# Fitting an antibody Fv to a bacterial DNA-binding protein

The starting Fv sits against a DNA-binding protein from Actinomycetota, possibly a single domain of it.

Target: MAGPPRFLTLTDVAETLNTSSAQVYALVRRGELPAIKLGGRGQWRVEAEKLEEYIAGLYRATEEYVERHPFVDTETPDQPVVDEPEQAGEAG

Starting design: VH: EVQLVESGGGLVQPGGSLRLSCAASGFTLETYIIHWVRQAPGKGLEWVGLIIPSSGDTIYDPKFQDRATISADNSKNTAYLQMNSLRAEDTAVYYCARDNGYSLDYWGQGTLVTVSS VL: DIQMTQSPSSLSASVGDRVTITCRASRDINKRLNWYQQKPGKAPKVLIYYANRLEEGVPSRFSGSGSGTDYTLTISSLQPEDFATYYCLQGGGQYFTFGQGTKVEIK

The predicted pose of the binder on its target:
Amino acid sequence: MAGPPRFLTLTDVAETLNTSSAQVYALVRRGELPAIKLGGRGQWRVEAEKLEEYIAGLYRATEEYVERHPFVDTETPDQPVVDEPEQAGEAG
Amino acid sequence: EVQLVESGGGLVQPGGSLRLSCAASGFTLETYIIHWVRQAPGKGLEWVGLIIPSSGDTIYDPKFQDRATISADNSKNTAYLQMNSLRAEDTAVYYCARDNGYSLDYWGQGTLVTVSS
Amino acid sequence: DIQMTQSPSSLSASVGDRVTITCRASRDINKRLNWYQQKPGKAPKVLIYYANRLEEGVPSRFSGSGSGTDYTLTISSLQPEDFATYYCLQGGGQYFTFGQGTKVEIK
Repeated sequence: MAGPPRFLTLTDVAETLNTSSAQVYALVRRGELPAIKLGGRGQWRVEAEKLEEYIAGLYRATEEYVERHPFVDTETPDQPVVDEPEQAGEAG
Repeated sequence: EVQLVESGGGLVQPGGSLRLSCAASGFTLETYIIHWVRQAPGKGLEWVGLIIPSSGDTIYDPKFQDRATISADNSKNTAYLQMNSLRAEDTAVYYCARDNGYSLDYWGQGTLVTVSS
Repeated sequence: DIQMTQSPSSLSASVGDRVTITCRASRDINKRLNWYQQKPGKAPKVLIYYANRLEEGVPSRFSGSGSGTDYTLTISSLQPEDFATYYCLQGGGQYFTFGQGTKVEIK
């Protein structure tokens, strides 16, 4: 695709992550994916750099999980490190 | 003025369905997120779910996941709640509320659904 | 999922009293907590968002505090119009969850 815009909608992020905009909204709400509201109380926007930082964090978390569980990685775990970020807002 | 108006409440028999409307005025529905919240008589508030009208994507409380459907028609600036397999415990005032990203800043006045045998 | 425990379920207080209401989340919700006021027969109204930020038009006698799992709504000097039920709402998890509510009665 041509160079991405600097700011992405929730739908743009969902397409990039191959997930739903509702799941993206949950990430934003949990503080896991930094976002702004355009015009104060307008539509959500995610800076492309912040999305890339988020993705990089997922790679690091997966790498750490694989290092801690080398033999359980023969099948993709039901909740690889990717699922932990989606549950981080639930941390107790 | 920002306003939300719920409609479609009334008397429903057990096992029946409800389809409620949340008509928005004074703002574009597609630029916000809409929640449905209910309150049984004399009881507390209970979150049902939300919709992102720009995409049609939804989140539901697991309690309602298999019998609730939230939708939106952006051309009518209206959100909807459909619930099936109603029971007496579903008797409540149903509210819709606008999510501005920080809080539910505007609420409708609610519509009463009574499920009675 | 995240459970919210709100306390007390009810209280009676005199005009001028300092009133505190608490909500405890079963997990860290990182200040994703709102406070709502509901008067009989009316829709709820937001008072506080992001744990401690006062919504525009809300009297300054209302304040919020807390982080992590423990959050508090304070009314510094209770007024007759503060007779209402108060709810917290968490948005820090997958789903939203209301506390059970606190009914504030004026003596």

H: and L: mark the heavy and light chains, numbered sequentially; unprefixed residues belong to the target. The heavy loops cover S21, A22 and Y25 on a helix and reach K37, R41 and Q43, while the light loops gather around R29. Every structure and change in binding here is computed, not measured.

## Y to I at position H:32, N to G at H:100, N to I at L:30

H:Y32 hydrogen-bonds to R41's backbone, H:N100's backbone bonds to K37, and L:N30 grazes R30. How does this mutant compare with the start?

Predicted affinity decreases, and the mutant cannot be placed reliably. Isoleucine cannot make tyrosine's side-chain bond, and glycine may loosen CDR-H3, but neither effect is isolated.

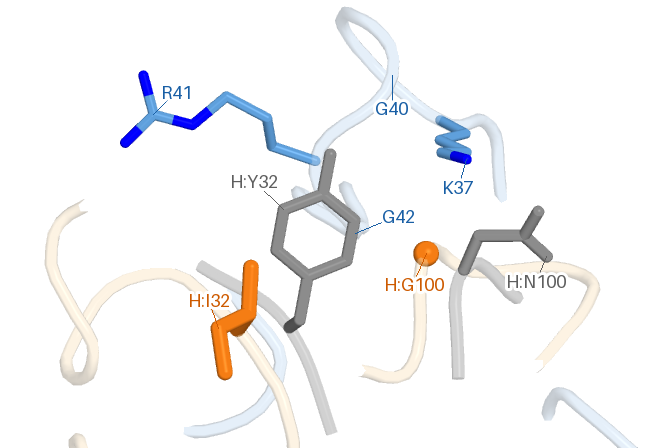
Positions H:32 (Y to I) and H:100 (N to G) near K37 and R41, with old side chains gray, new ones orange and target residues blue. Each close-up shows one of several predicted models, with close polar atoms joined by dashes; the text follows the consensus of the predictions, so the two can differ.

## L to I at position H:50, I to G at L:29

H:L50 in CDR-H2 rests against Y25, while L:I29 has no lasting target contact. What do these substitutions do?

Predicted binding is reduced. H:I50 still meets Y25, but the pose shifts. Contacts explain little; glycine may remove internal support from CDR-L1.

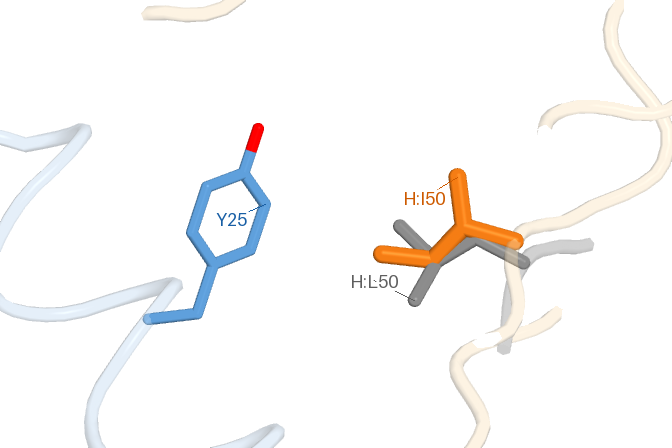
L to I at H:50, beside Y25.

## I to V at position H:52, S to L at H:55

In CDR-H2, H:I52 lies against S21, A22 and Y25, and H:S55 hydrogen-bonds to S21. What follows from shortening one and enlarging the other?

Predicted affinity decreases sharply, with no dependable pose. Valine offers less surface and leucine lacks a hydroxyl, so either could loosen the hold around S21.

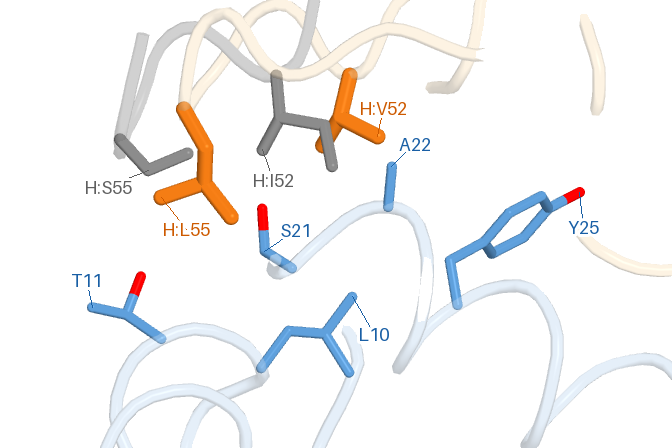
I to V at H:52 and S to L at H:55, near S21, A22 and Y25.

## I to L at position H:33, D to E at H:105

H:I33 in CDR-H1 contacts Y25, and H:D105 in CDR-H3 forms a salt bridge with R41. How do close chemical relatives fare?

Predicted binding is greatly reduced, and the placement is uncertain. Hydrophobicity and charge are preserved, so branching or length probably matters.

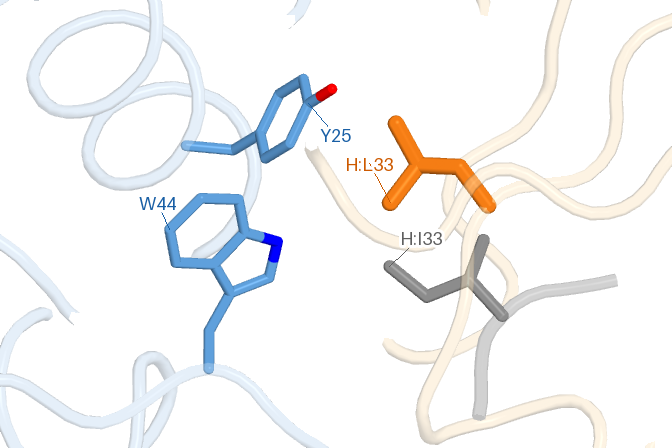
I to L at H:33, with Y25 and W44.

## I to V at position H:59, R to V at L:27, Q to Y at L:94

H:I59 touches A22, L:R27 touches the target's terminal G92, and L:Q94 in CDR-L3 bonds through its backbone to R29. What happens when all three change?

Predicted affinity increases, making this mutant the current lead. L:Y94 lies against A22 and Q23, H:V59 only brushes A22, and L:V27 has no steady partner. The pose shifts: L:R32 gains R30, H:L50 and H:I52 leave Y25, and H:D57 stops leaning on A22. The new ring covering the helix plausibly helps, though credit cannot be separated.

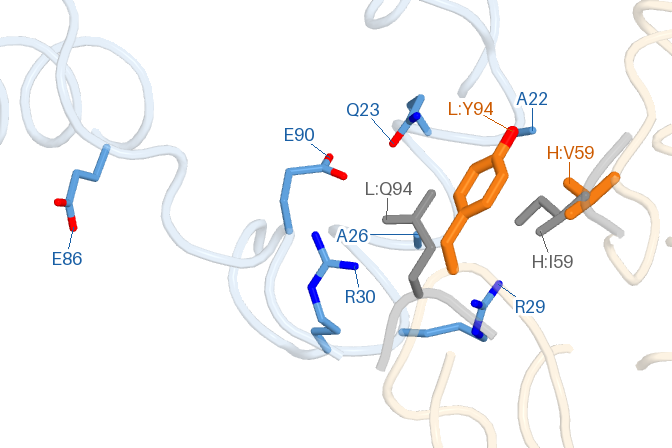
Q to Y at L:94 and I to V at H:59, near A22, Q23 and R29.

## S to V at position H:55, V to A at H:59, R to G at L:32

H:S55 bonds to S21 and H:V59 skims A22. L:R32 in CDR-L1 lies along R29 and R30, hydrogen-bonding to their backbones. Where does this mutant stand?

Predicted binding is far below the current lead's, with no trustworthy pose. Removing the hydroxyl and the arginine probably costs hydrogen bonds at both ends of the helix.

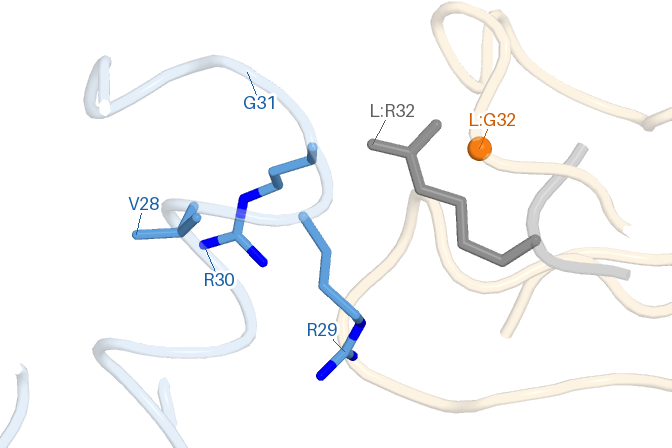
R to G at L:32, beside R29 and R30.

## T to S at position H:31, I to S at H:52

H:T31 in CDR-H1 meets Q43, and H:I52 covers S21 and A22. What does serine do at both sites?

A large decrease in affinity is predicted, and the pose is unresolved. Both earlier and here, shrinking H:I52 accompanies a loss, suggesting its bulk matters, though it never changes alone.

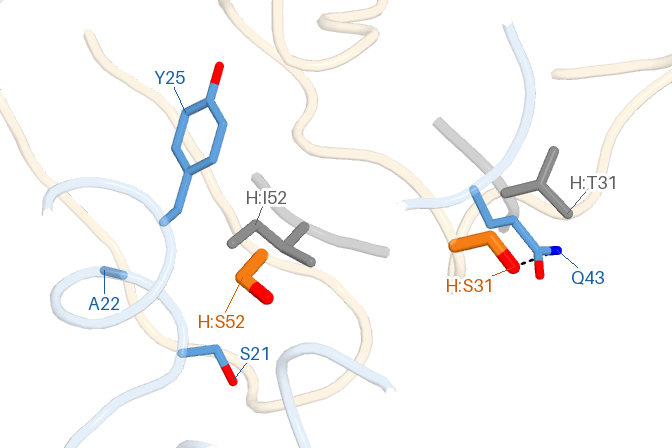
T to S at H:31 and I to S at H:52, with Q43, S21 and A22.

## Y to G at position H:32, D to S at H:57

H:Y32 now rests against R41 and G42, while H:D57 in CDR-H2 bonds to S21's side chain and backbone. What comes of trimming both?

Predicted binding is improved, and this becomes the current lead. H:G32 has no regular contact, so the tyrosine appears dispensable here. H:S57 nestles against S21 and bonds to A22's backbone; a small hydroxyl may suit the exposed amides at this helix's start.

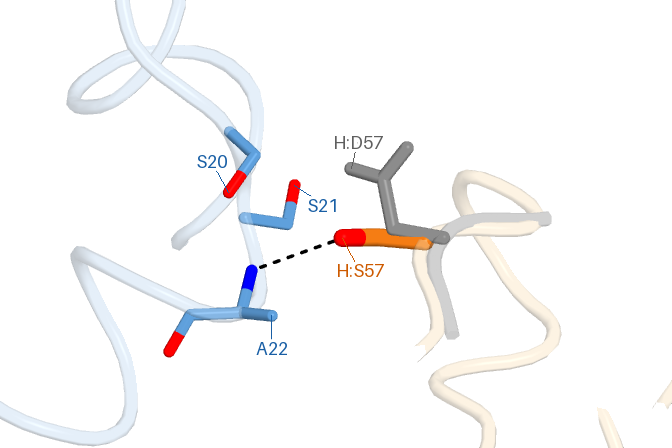
D to S at H:57, beside S20, S21 and A22.

## S to A at position H:54, S to H at H:57, Y to F at H:106

H:S54 grazes T11, H:S57 contacts S21 and A22, and H:Y106 has no consistent partner. Each substitution removes a hydroxyl; with what result?

Predicted affinity decreases steeply, and no reliable arrangement emerges. Histidine may be too bulky for serine's spot against the helix, although the other substitutions could contribute.

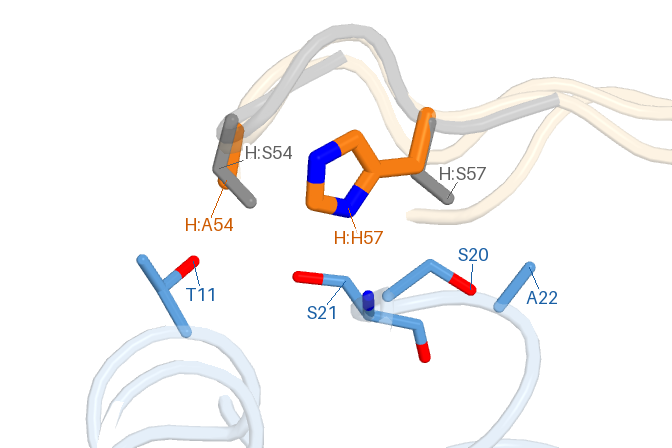
S to H at H:57 and S to A at H:54, overlaid on the earlier pose near T11, S21 and A22.

## N to A at position H:100, G to F at L:92

H:N100 in CDR-H3 bonds through its backbone to K37, and L:G92 in CDR-L3 just reaches R30. How does this pair perform?

Predicted affinity increases, and both substitutions enter the current lead. H:A100 keeps the K37 bond, which needs no side chain, and L:F92 settles against R30. H:S54 gains a hydrogen bond to T11, while L:Y94 loses its backbone bond to R29. Aromatic rings pair well with arginine, a likely but unisolated benefit.

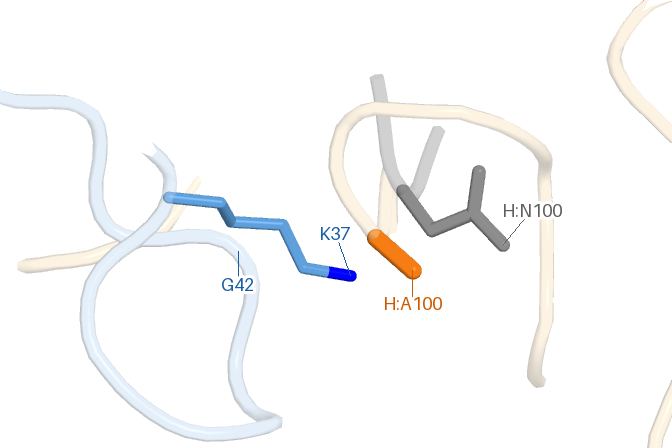
N to A at H:100, with K37 and G42.

## I to L at position H:33, F to Q at L:92

H:I33 sits against Y25, and L:F92 against R30. What do an isomer and a polar amide bring?

Predicted binding is reduced, although both contacts persist. Glutamine may cover R30 less well than a ring, and leucine at H:33 again appears in a mutant that loses ground.

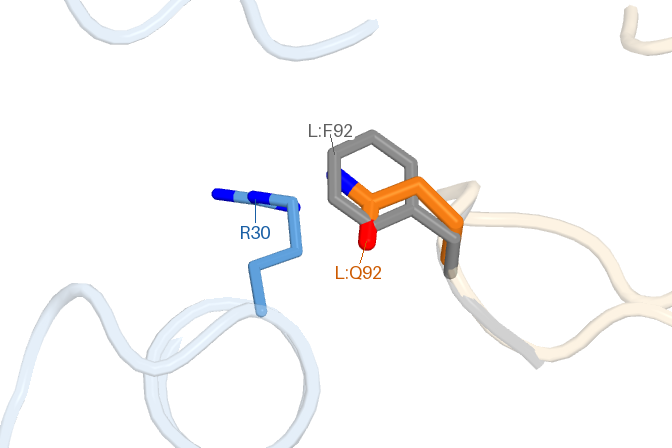
F to Q at L:92 beside R30, with the old binder overlaid on the new pose.

## A to P at position H:100, F to I at L:92

H:A100's backbone bonds to K37, and L:F92 leans on R30. What is the effect of proline and isoleucine?

Modelled affinity decreases markedly. Both contacts survive, but H:D99 no longer presses against Y25. Proline may distort that neighbouring stretch of CDR-H3, and isoleucine may replace the ring poorly.

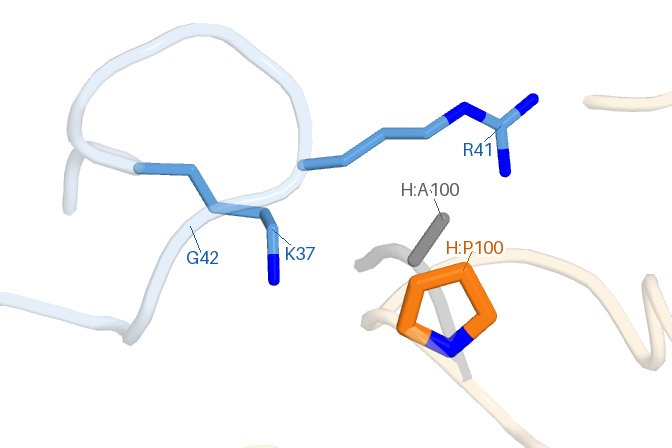
A to P at H:100, near K37, R41 and G42.

## D to I at position H:99, Y to W at L:94

H:D99 in CDR-H3 touches and hydrogen-bonds to Y25, while L:Y94 covers A22 and Q23. How do more hydrophobic replacements fare?

Predicted binding is much reduced, leaving the pose in doubt. Isoleucine cannot accept a bond from Y25's hydroxyl, and tryptophan may crowd the helix.

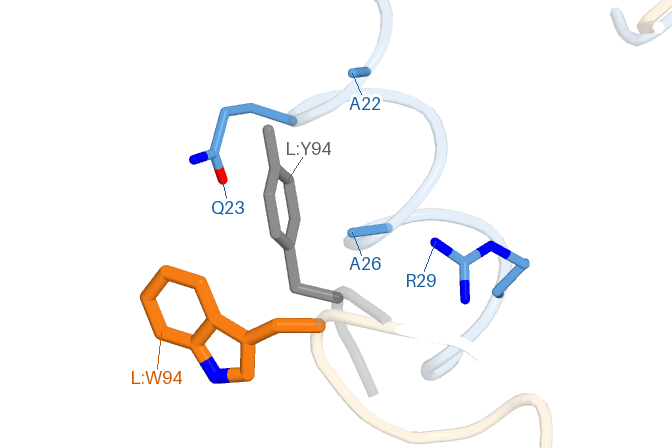
Y to W at L:94, overlaid on the earlier pose near A22, Q23 and R29.

## S to D at position H:57, R to D at L:32, Y to F at L:94

H:S57 meets S21 and A22, L:R32 bonds to the R29 and R30 backbones, and L:Y94 lies on A22 and Q23. What do two acids and a plain ring change?

Predicted affinity decreases substantially. H:D57 touches S20 and bonds to S21, and L:F94 keeps tyrosine's contacts, but L:D32 hardly reaches R29. The lost bonds are the likeliest cause: despite the nearby positive charges, aspartate cannot donate to backbone carbonyls.

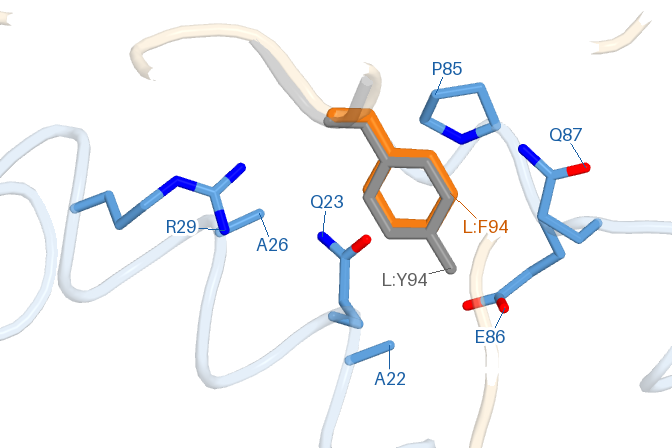
Y to F at L:94 near A22 and Q23, with the old binder overlaid on the new pose.

## S to F at position H:57, V to A at H:59, A to Y at H:100

H:S57 bonds to A22's backbone, H:V59 sits beside it in CDR-H2, and H:A100 bonds to K37. What happens with two added rings and a shorter H:59?

Predicted binding is strongly reduced, with no credible placement. Phenylalanine removes serine's hydroxyl, and either ring may exceed the available room.

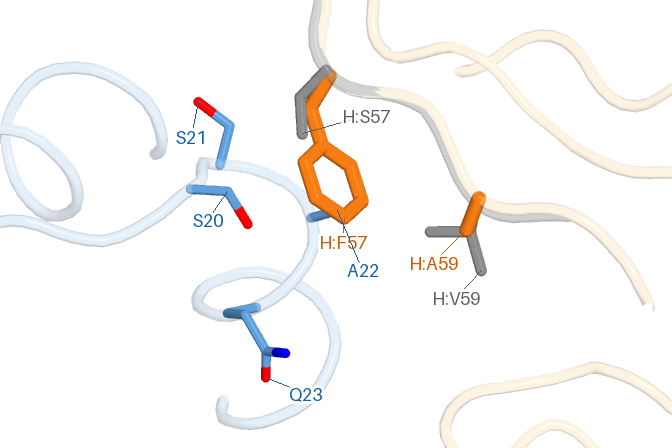
S to F at H:57 and V to A at H:59, overlaid on the earlier pose near S21 and A22.

## What the predictions favor

The best design carries H:G32, H:S57, H:V59, H:A100, L:V27, L:F92 and L:Y94. Its predicted binding is greatly improved over the start, with moderate confidence in the modelled interface.

Final design: VH: EVQLVESGGGLVQPGGSLRLSCAASGFTLETGIIHWVRQAPGKGLEWVGLIIPSSGSTVYDPKFQDRATISADNSKNTAYLQMNSLRAEDTAVYYCARDAGYSLDYWGQGTLVTVSS VL: DIQMTQSPSSLSASVGDRVTITCRASVDINKRLNWYQQKPGKAPKVLIYYANRLEEGVPSRFSGSGSGTDYTLTISSLQPEDFATYYCLQGFGYYFTFGQGTKVEIK

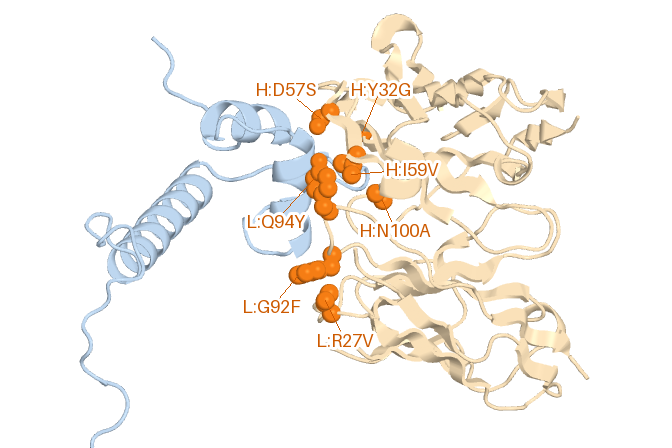
The final complex, with the target pale blue, the binder pale orange and side chains that differ from the start as orange spheres.

Since substitutions always come in groups, individual preferences remain inferences. The predictions favor a binder that covers the helix from S21 to R30. Near its start, they favor serines at H:54, H:55 and H:57, bonding to T11, S21 and A22, with isoleucine alongside at H:52. Y25 suits isoleucine at H:33 and an acceptor, aspartate, at H:99. At the far end, L:R32 supplies a long donor for the backbone, while the L:G91 and L:G93 backbones and L:F96 hold R29. Aromatics fit at L:92, against R30, and L:94, over A22 and Q23. Beyond the helix, a small H:100 bonds to K37 through its backbone, and H:Y102 covers K37 and W44.

The predictions argue against bulk at H:57, shrinking H:52, proline or tyrosine at H:100, and removing the hydrogen-bonding groups at H:55, H:99 or L:32.